The target is a bacterial alkylmercury lyase, or possibly one domain of it.

Target sequence: MIDQDLTQQAFTTILKHFVATGRAPHYGELANALEVGMEEAREVQRAAVEASPIASCWLAHDTDHIESYAPFSNVPTQYLISVDGTRKWYGQCGMESLAVRWLFPGQEVVVESRCLDCGESIRVRARDEEILEIEPETAVGYMPSPFAASRVGSAAFN

Starting binder, a 65-residue minibinder: NNSKRYLKMLAFIIYFKIKQLAVAADVPLSKELESILERVVAAADGSEEDLLSIEKEGLEYIKSN

Structure prediction before any mutation:
């Protein structure tokens, strides 16, 4: 029970750190935030990463450093994310990059990427529940139906 | 087959939407919210109507806390 509660606090802490800084916390920063020792922070970080219901979170190979923590990437990717004009975040895929908007309520989120099929630039501008702009408009052509409110094509964007 | 894939994708989207909105709103990931999330996962084999109803419950919980 206490381990589960601390793991949920770690999940929240990691995401808030990404929101604030554009990067994952080091486990020492996590230890300070959770007011626990370094070893417990490493253990709870691993638990938080492993709790993901899909393999969307992982530590860098043979380390205790976060490399991916959905919806964010801790390493540069082709998915460039701006919030209210500040480009500071990376996503792992198009769908998760658009999900970043839910961590920035009321703010404008822009995702820039390259078409996986042809390499042309794709830009999606969103705020909350609304997709404000999709460039090119044809990028919506292969969107999985559950993501239909955004109408962003999965094959070309993911 | 496509219907099952659709429902699983919808469940995934709703799951992360609720968790991320809770984080942004400083709503703790309480046992009650975890129960709602477990119901989202379980409903992935059910219907879109069930998933959307559970999403509404999750969003209302966040709004109320």
């Amino acid at each position: 029970m206490i381990d589960q509660d601390l793991t949920q606090q770690a999940f929240t802490t990691i995401l808030k750190h990404f929101v604030a800084t554009g990067r994952a916390p080091h486990y020492g920063e996590l230890a300070n935030a959770l007011e626990v020792g370094m070893e417990e922070a490493r253990e709870v970080q691993r638990a938080a990463v492993e709790a993901s219901p899909i393999a969307s979170c992982w530590l860098a190979h043979d380390t205790d450093h976060i490399e991916s923590y959905a919806p964010f990437s801790n390493v540069p990717t082709q998915y460039l994310i701006s919030v209210d004009g500040t480009r500071k975040w990376y996503g792992q895929c198009g769908m998760e990059s658009l999900a970043v908007r839910w961590l920035f309520p009321g703010q404008e989120v822009v995702v820039e990427s390259r078409c996986l099929d042809c390499g042309e630039s794709i830009r999606v501008r969103a705020r909350d529940e609304e997709i404000l702009e999709i460039e090119p408009e044809t990028a919506v052509g292969y969107m999985p139906s559950p993501f239909a409110a955004s109408r962003v094509g999965s094959a070309a964007f993911n | 087959n496509n219907s099952k894939r659709y429902l699983k994708m919808l469940a995934f989207i709703i799951y992360f939407k609720i968790k991320q909105l809770a984080v942004a709103a400083d709503v703790p990931l309480s046992k009650e919210l975890e129960s709602i999330l477990e119901r989202v996962v379980a409903a992935a084999d059910g219907s879109e109507e069930d998933l959307l109803s559970i999403e509404k419950e999750g969003l209302e919980y966040i709004k109320s806390n």

Every structure and outcome described here is a computed prediction, and none comes from a binding measurement.

## Trial 1: Q20M

Q20M, in the binder's first helix, leaves predicted affinity about the same. Binder Q20 lies against target P71, W102 and L103 and hydrogen-bonds to the backbone of target A99. Methionine gives up that bond, keeps the other contacts and reaches target L15, while binder V23 loses target T12. The added nonpolar contact may simply offset the losses. The starting binder remains the working design.

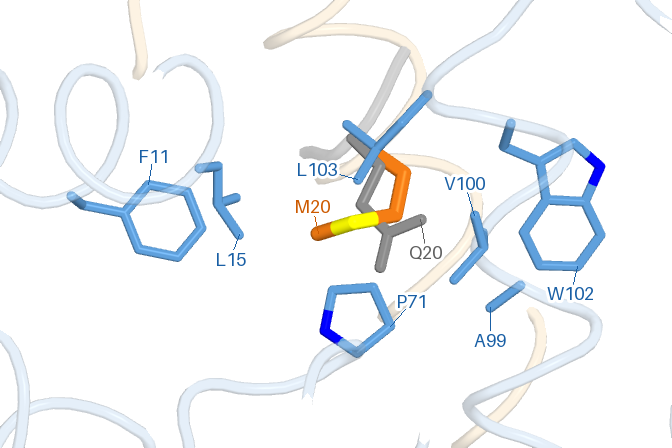
Q20M among target L15, P71, A99, W102 and L103, with the old side chain gray, the new one orange and target residues blue. In every panel, a dashed line is a polar contact in that particular model; the text goes by what most predictions agree on, which may be fewer bonds.

## Trial 2: D26W

D26W is predicted to destabilize the complex. In the loop after the binder's first helix, D26 forms a salt bridge with target K16. Tryptophan replaces this with packing against target T12 and K16, and the backbone of binder V23 and A24 gains hydrogen bonds to that lysine. These gains apparently do not repay the lost charge pair, and D26 stays.

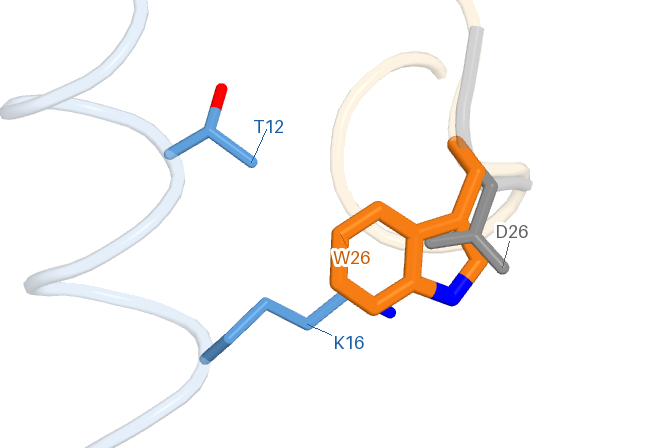
D26W beside target T12 and K16.

## Trial 3: Q20F

With Q20F, predicted affinity rises. Phenylalanine loses the glutamine's hydrogen bond but contacts target L15, A70, P71, A99, W102 and L103. Elsewhere, binder F12 gains target E96 and binder V23 loses target T12. Methionine made a similar trade without benefit, so the broad, rigid ring probably fills this nonpolar pocket more completely. Q20F enters the working design.

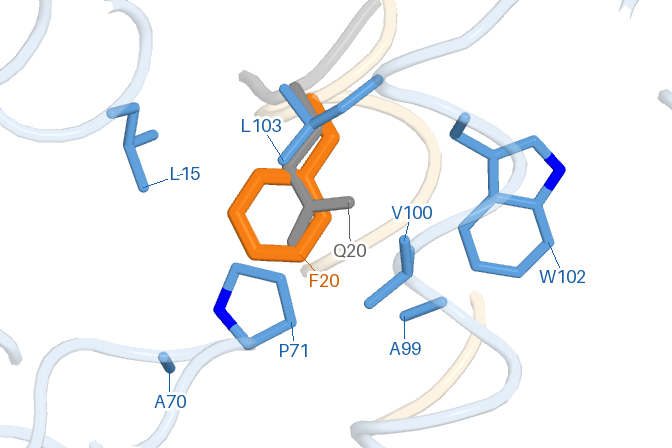
Q20F surrounded by target L15, A70, P71, A99, W102 and L103.

## Trial 4: L29M

L29M is predicted to be neutral. Leucine and methionine both rest against target Q8 and F11 from this position in the binder's loop. Either nonpolar side chain seems adequate to cover the patch, and the working design keeps L29.

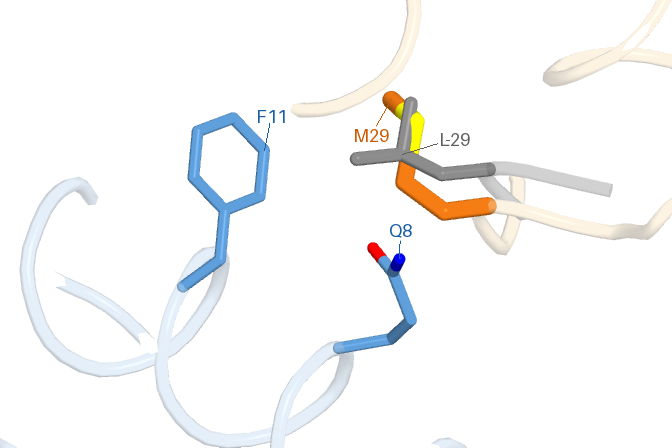
L29M next to target Q8 and F11.

## Trial 5: K17L+F20W+V23A

Predicted affinity falls sharply with K17L+F20W+V23A. Binder L17 still touches target W102 but cannot form the lysine's salt bridge with target E129. Binder W20 keeps target L15 and L103, but trades target A70, P71, A99 and W102 for T12 and K16. Binder A23 only grazes target Q8 and T12, whereas valine lay against target L15, K16 and L103.

The binder also settles differently, with its M9 and F12 gaining contacts and its F16, L21 and A24 losing some. Tryptophan may be too large for the pocket, but the three effects cannot be separated. None is carried forward.

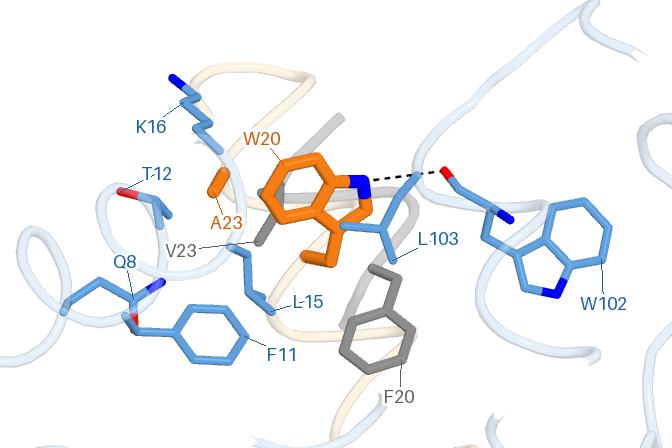
F20W and V23A near target F11, T12, L15, K16, W102 and L103.

## Trial 6: L10E

L10E makes little difference to predicted affinity. In this model, L10 of the binder's first helix has no persistent partner on the target, and glutamate only brushes target S145. The position seems too peripheral for the new charge to matter, and the leucine stays.

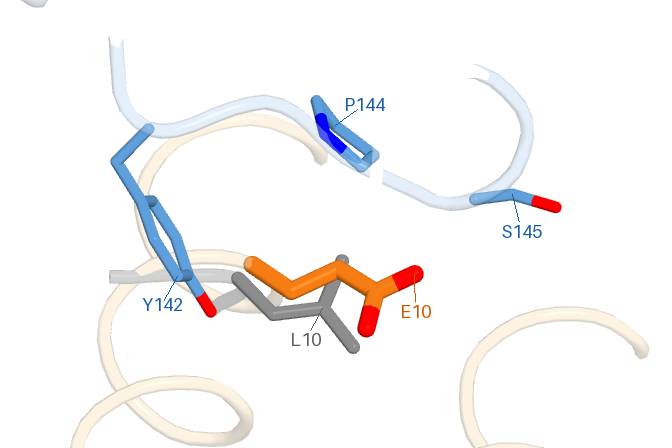
L10E near target Y142, P144 and S145.

## Trial 7: K19L

K19L is predicted to stabilize the complex. Both side chains reach from the binder's first helix to target F11, so the contacts alone do not explain the gain. Plausibly, leucine covers the aromatic ring without bringing an unpaired charge to a nonpolar surface. The working design now carries Q20F+K19L.

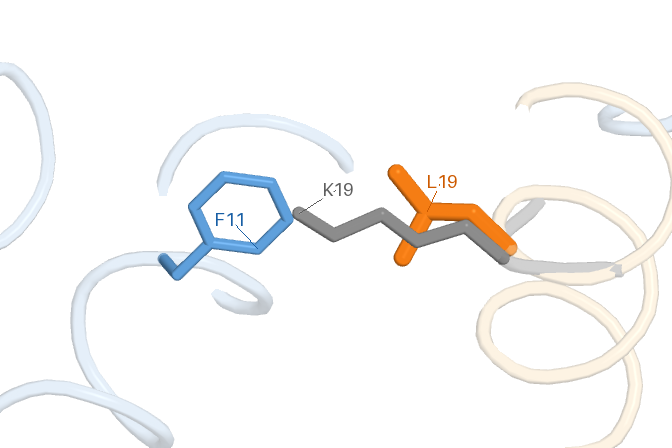
K19L against target F11.

## Trial 8: I13T

Predicted affinity holds roughly steady with I13T. Binder I13 touches target M95 and W102, while the smaller, more polar threonine keeps only W102. The contact with M95 appears to contribute little from this position. The substitution is not adopted.

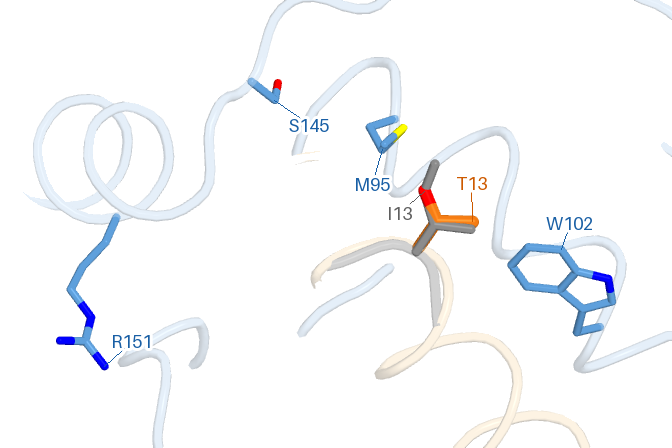
I13T with target M95, W102, S145 and R151.

## Trial 9: E34Y

E34Y, in the binder's second helix, is predicted to be neutral. Glutamate hydrogen-bonds to target Q8, and tyrosine leans against the same residue instead. The two ways of meeting this glutamine seem about equivalent, and E34 remains.

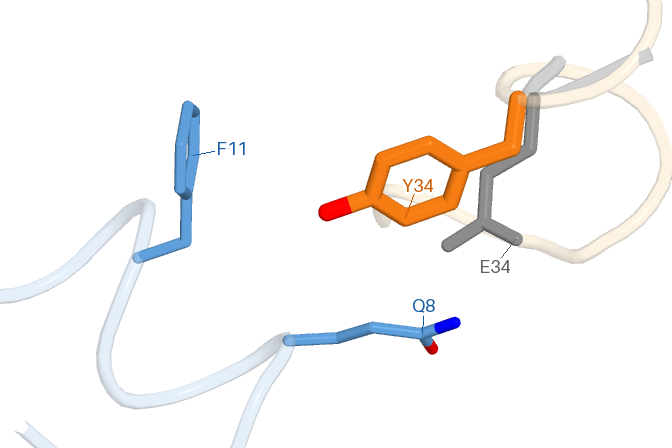
E34Y beside target Q8 and F11.

## Trial 10: Y6E+F12L+Y15E

Y6E+F12L+Y15E leaves predicted affinity essentially unchanged. Neither side chain at binder position 6 holds a lasting contact. Binder L12 keeps target M95 but loses I54 and E96. Binder E15 just skims target P53, where tyrosine covered both P53 and I54.

Neighboring residues may compensate: binder L19 picks up target I54 and binder F16 gains target M95 and A99, although binder F16 and F20 both lose target A70. The working design stays as it is.

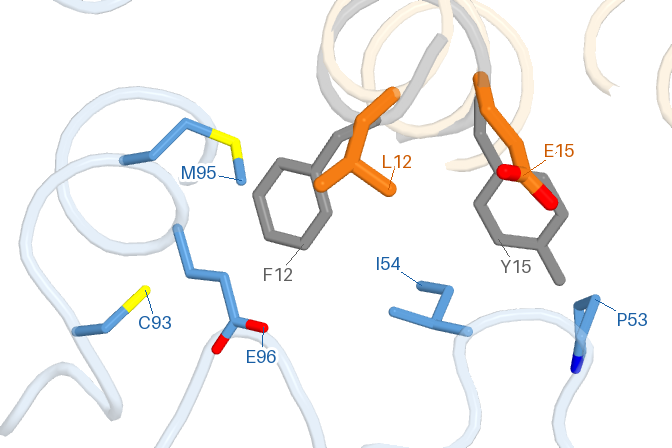
F12L and Y15E facing target P53, I54, M95 and E96.

## Trial 11: L21R

L21R has no clear effect on predicted affinity. Arginine preserves binder L21's contact with target W102 and adds a salt bridge to target E129, while binder F20 loses target A70. Binder K17 already pairs with E129, which may limit the value of another positive charge. L21 is retained.

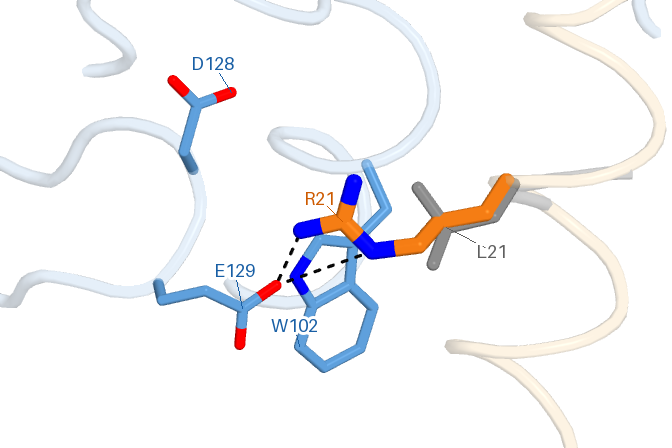
L21R near target W102, D128 and E129.

## Trial 12: Y6K+M9R+D26F

Y6K+M9R+D26F is predicted to be deleterious. Binder position 6 remains without a stable partner, and binder R9 touches target M95 as methionine did. Binder F26 lies against target K16 but forfeits the salt bridge. The binder shifts on the target, and its F20 loses target A70.

The result echoes D26W, so the lost charge pair is a reasonable suspect, though the added positive charges could also contribute. All three substitutions are dropped.

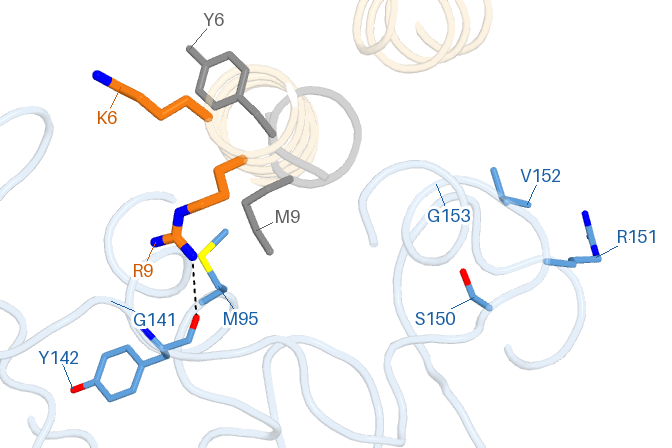
M9R and Y6K near target M95, Y142, S150 and R151.

## Trial 13: F16I

Predicted affinity hardly moves with F16I. Binder F16 contacts target I54, A70 and E96, whereas isoleucine contacts target I54 and W102. Binder F20 exchanges target A70 for I54, and binder Y15 loses I54. The packing seems to redistribute at little cost, suggesting that position 16 does not need a ring. The substitution is not taken up.

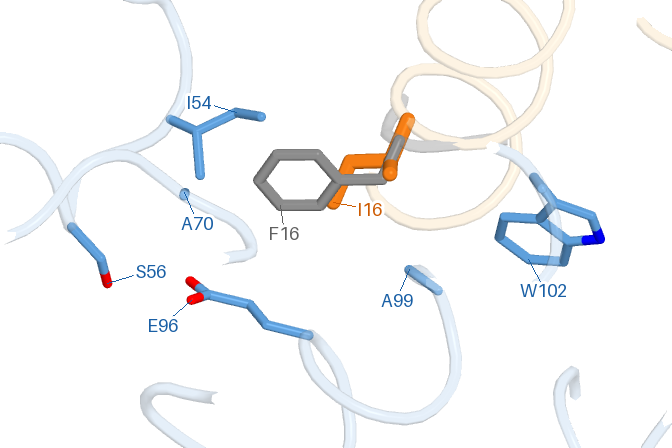
F16I among target I54, A70, E96, A99 and W102.

## Trial 14: K17S

K17S lowers predicted affinity. Serine still touches target W102, but the salt bridge from binder K17 to target E129 disappears, and a new contact between binder Y6 and target P144 does not make up for it. The cost could come from the lost charge, from less side-chain surface against the tryptophan, or from both. K17 stays.

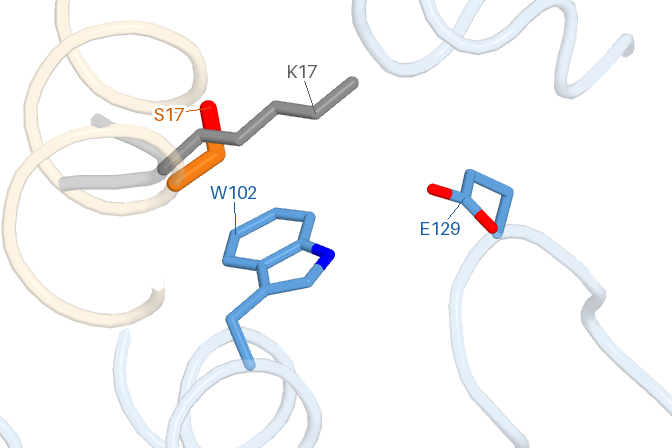
K17S beside target W102 and E129.

## Trial 15: Y6W

Y6W is predicted to be neutral. Near the start of the binder's first helix, neither ring engages the target consistently in these models. The extra aromatic surface seems to have nothing to cover, and the working design keeps Y6.

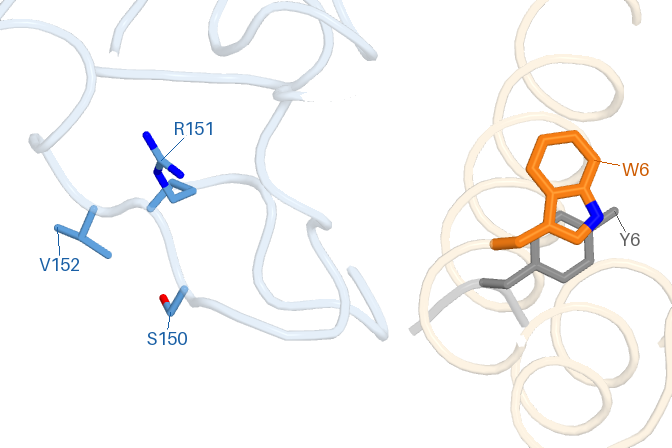
Y6W with target S150, R151 and V152.

## Trial 16: F12H+F16D+L21K

F12H+F16D+L21K is predicted to be beneficial. Binder H12 keeps the phenylalanine's contacts with target I54 and M95 and now hydrogen-bonds to target E96. Binder K21 stays against target W102 and adds a salt bridge to target E129. Binder D16 gives up packing against target I54, A70 and E96 for contacts with A99 and W102, and it sits close to the like charge of E96, normally an unfavorable arrangement.

The new polar interactions may outweigh that repulsion, but no substitution here is tested alone, and a similar salt bridge from L21R brought no predicted gain. All three join the working design.

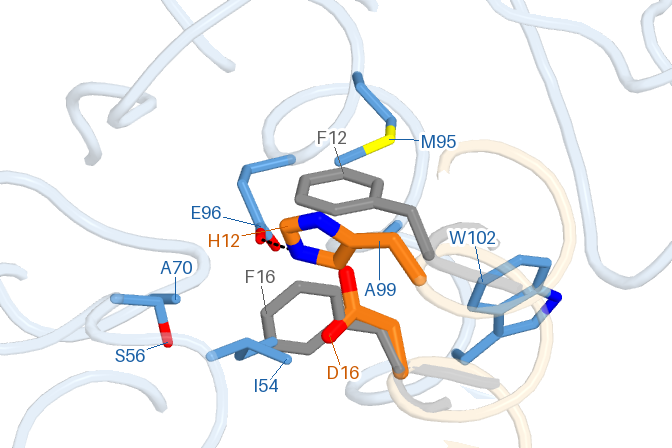
F16D and F12H facing target I54, M95, E96, A99 and W102.

## Trial 17: F20K

Predicted affinity falls with F20K. Lysine keeps target P71, A99, W102 and L103 and forms a salt bridge with target E96, but loses target L15 and A70. Binder I13 gains target F147. A thin, charged side chain probably fills the pocket less well and is costly to bury, even with an acidic partner. F20 is kept.

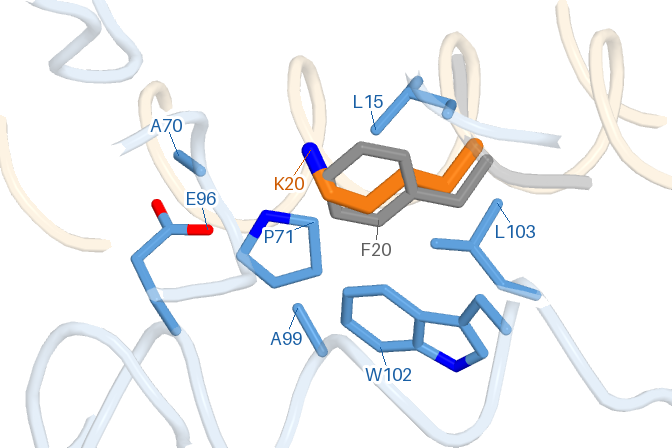
F20K among target L15, A70, P71, E96, W102 and L103.

## Trial 18: K17L+K21R+A24V

K17L+K21R+A24V is predicted to destabilize the complex. Binder L17 contacts target W102 and F147 but has no salt bridge to target E129. Binder R21 maintains its own bridge to E129 and loses W102. Binder V24 touches target L103 and P105 as alanine did, while binder V23 loses L103 and binder F20 loses target A70.

The larger valine may crowd the end of the helix, though the changes around W102 and E129 could equally be responsible. The working design is unchanged.

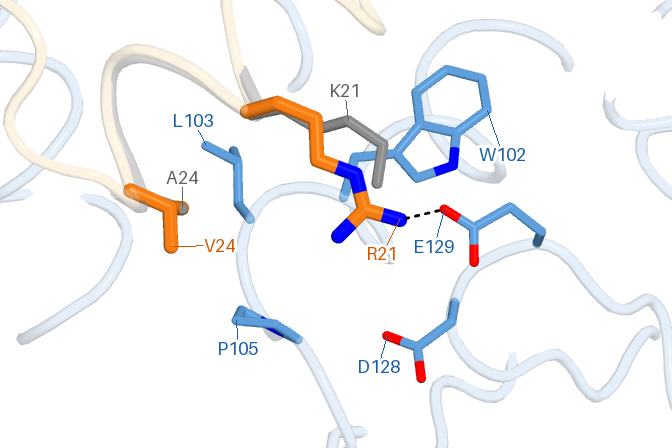
A24V and K21R near target W102, L103, P105 and E129.

## Trial 19: K17I

K17I leaves predicted affinity about level. Isoleucine keeps target W102 and loses the salt bridge to target E129. Elsewhere, binder D16 loses W102 and binder E55 gains a salt bridge with target R151.

The bridge from position 17 thus appears dispensable here. Isoleucine may cover W102 better than serine did, and binder K21, absent when serine was tried, now offers E129 another partner. The distant new bridge may also compensate. K17I is not carried forward.

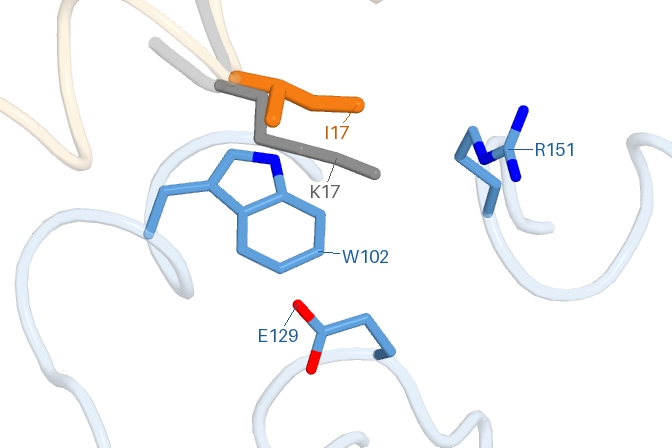
K17I with target W102, E129 and R151.

## The resulting design

The best design overall is the working design from trial 16, which carries F12H+F16D+K19L+F20 in its first helix together with L21K, the F20 coming from Q20F. Its predicted affinity is far above that of the starting binder, and its interface is modelled with confidence.

Final sequence: NNSKRYLKMLAHIIYDKILFKAVAADVPLSKELESILERVVAAADGSEEDLLSIEKEGLEYIKSN

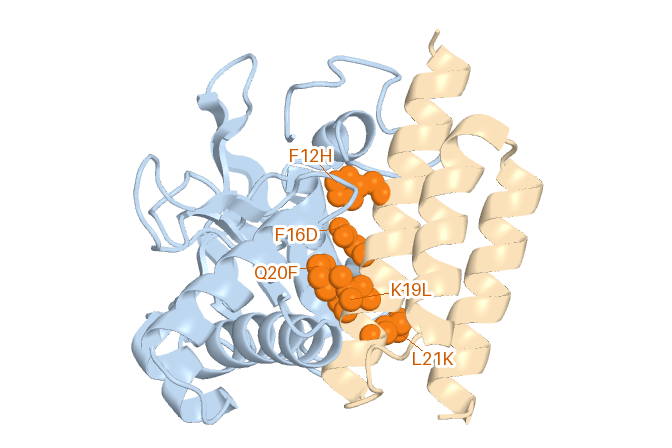
The whole final complex, with the target pale blue, the binder pale orange and the side chains that differ from the start shown as orange spheres.

## What this target wants

The predictions favor a helix anchored by phenylalanine at binder position 20, in the pocket formed by target L15, A70, P71, A99, W102 and L103. Glutamine, methionine and lysine all fare less well there. They also favor leucine over lysine at binder position 19, against target F11. Binder V23, A24 and L29 extend this nonpolar face. Tryptophan at 20, alanine at 23 and valine at 24 warrant caution, though each appears only in a deleterious combination.

Around that core, the predictions favor an acidic residue at binder position 26 to pair with target K16, and disfavor aromatic replacements. Binder positions 17 and 21 suit side chains long enough to cover target W102, with a positive charge available for target E129. Lysine at both works in the models, and isoleucine is tolerated at 17 alongside K21, but serine at 17 is best avoided. Binder H12, hydrogen-bonded to target E96, is supported only together with D16 and K21, so the aspartate's nearness to E96 should not be taken as an advantage.

The substitutions tried singly at binder positions 6, 10, 13, 29 and 34 barely alter predicted affinity. The predictions put more weight on filling the pocket, covering target F11 and keeping the charge pair with target K16.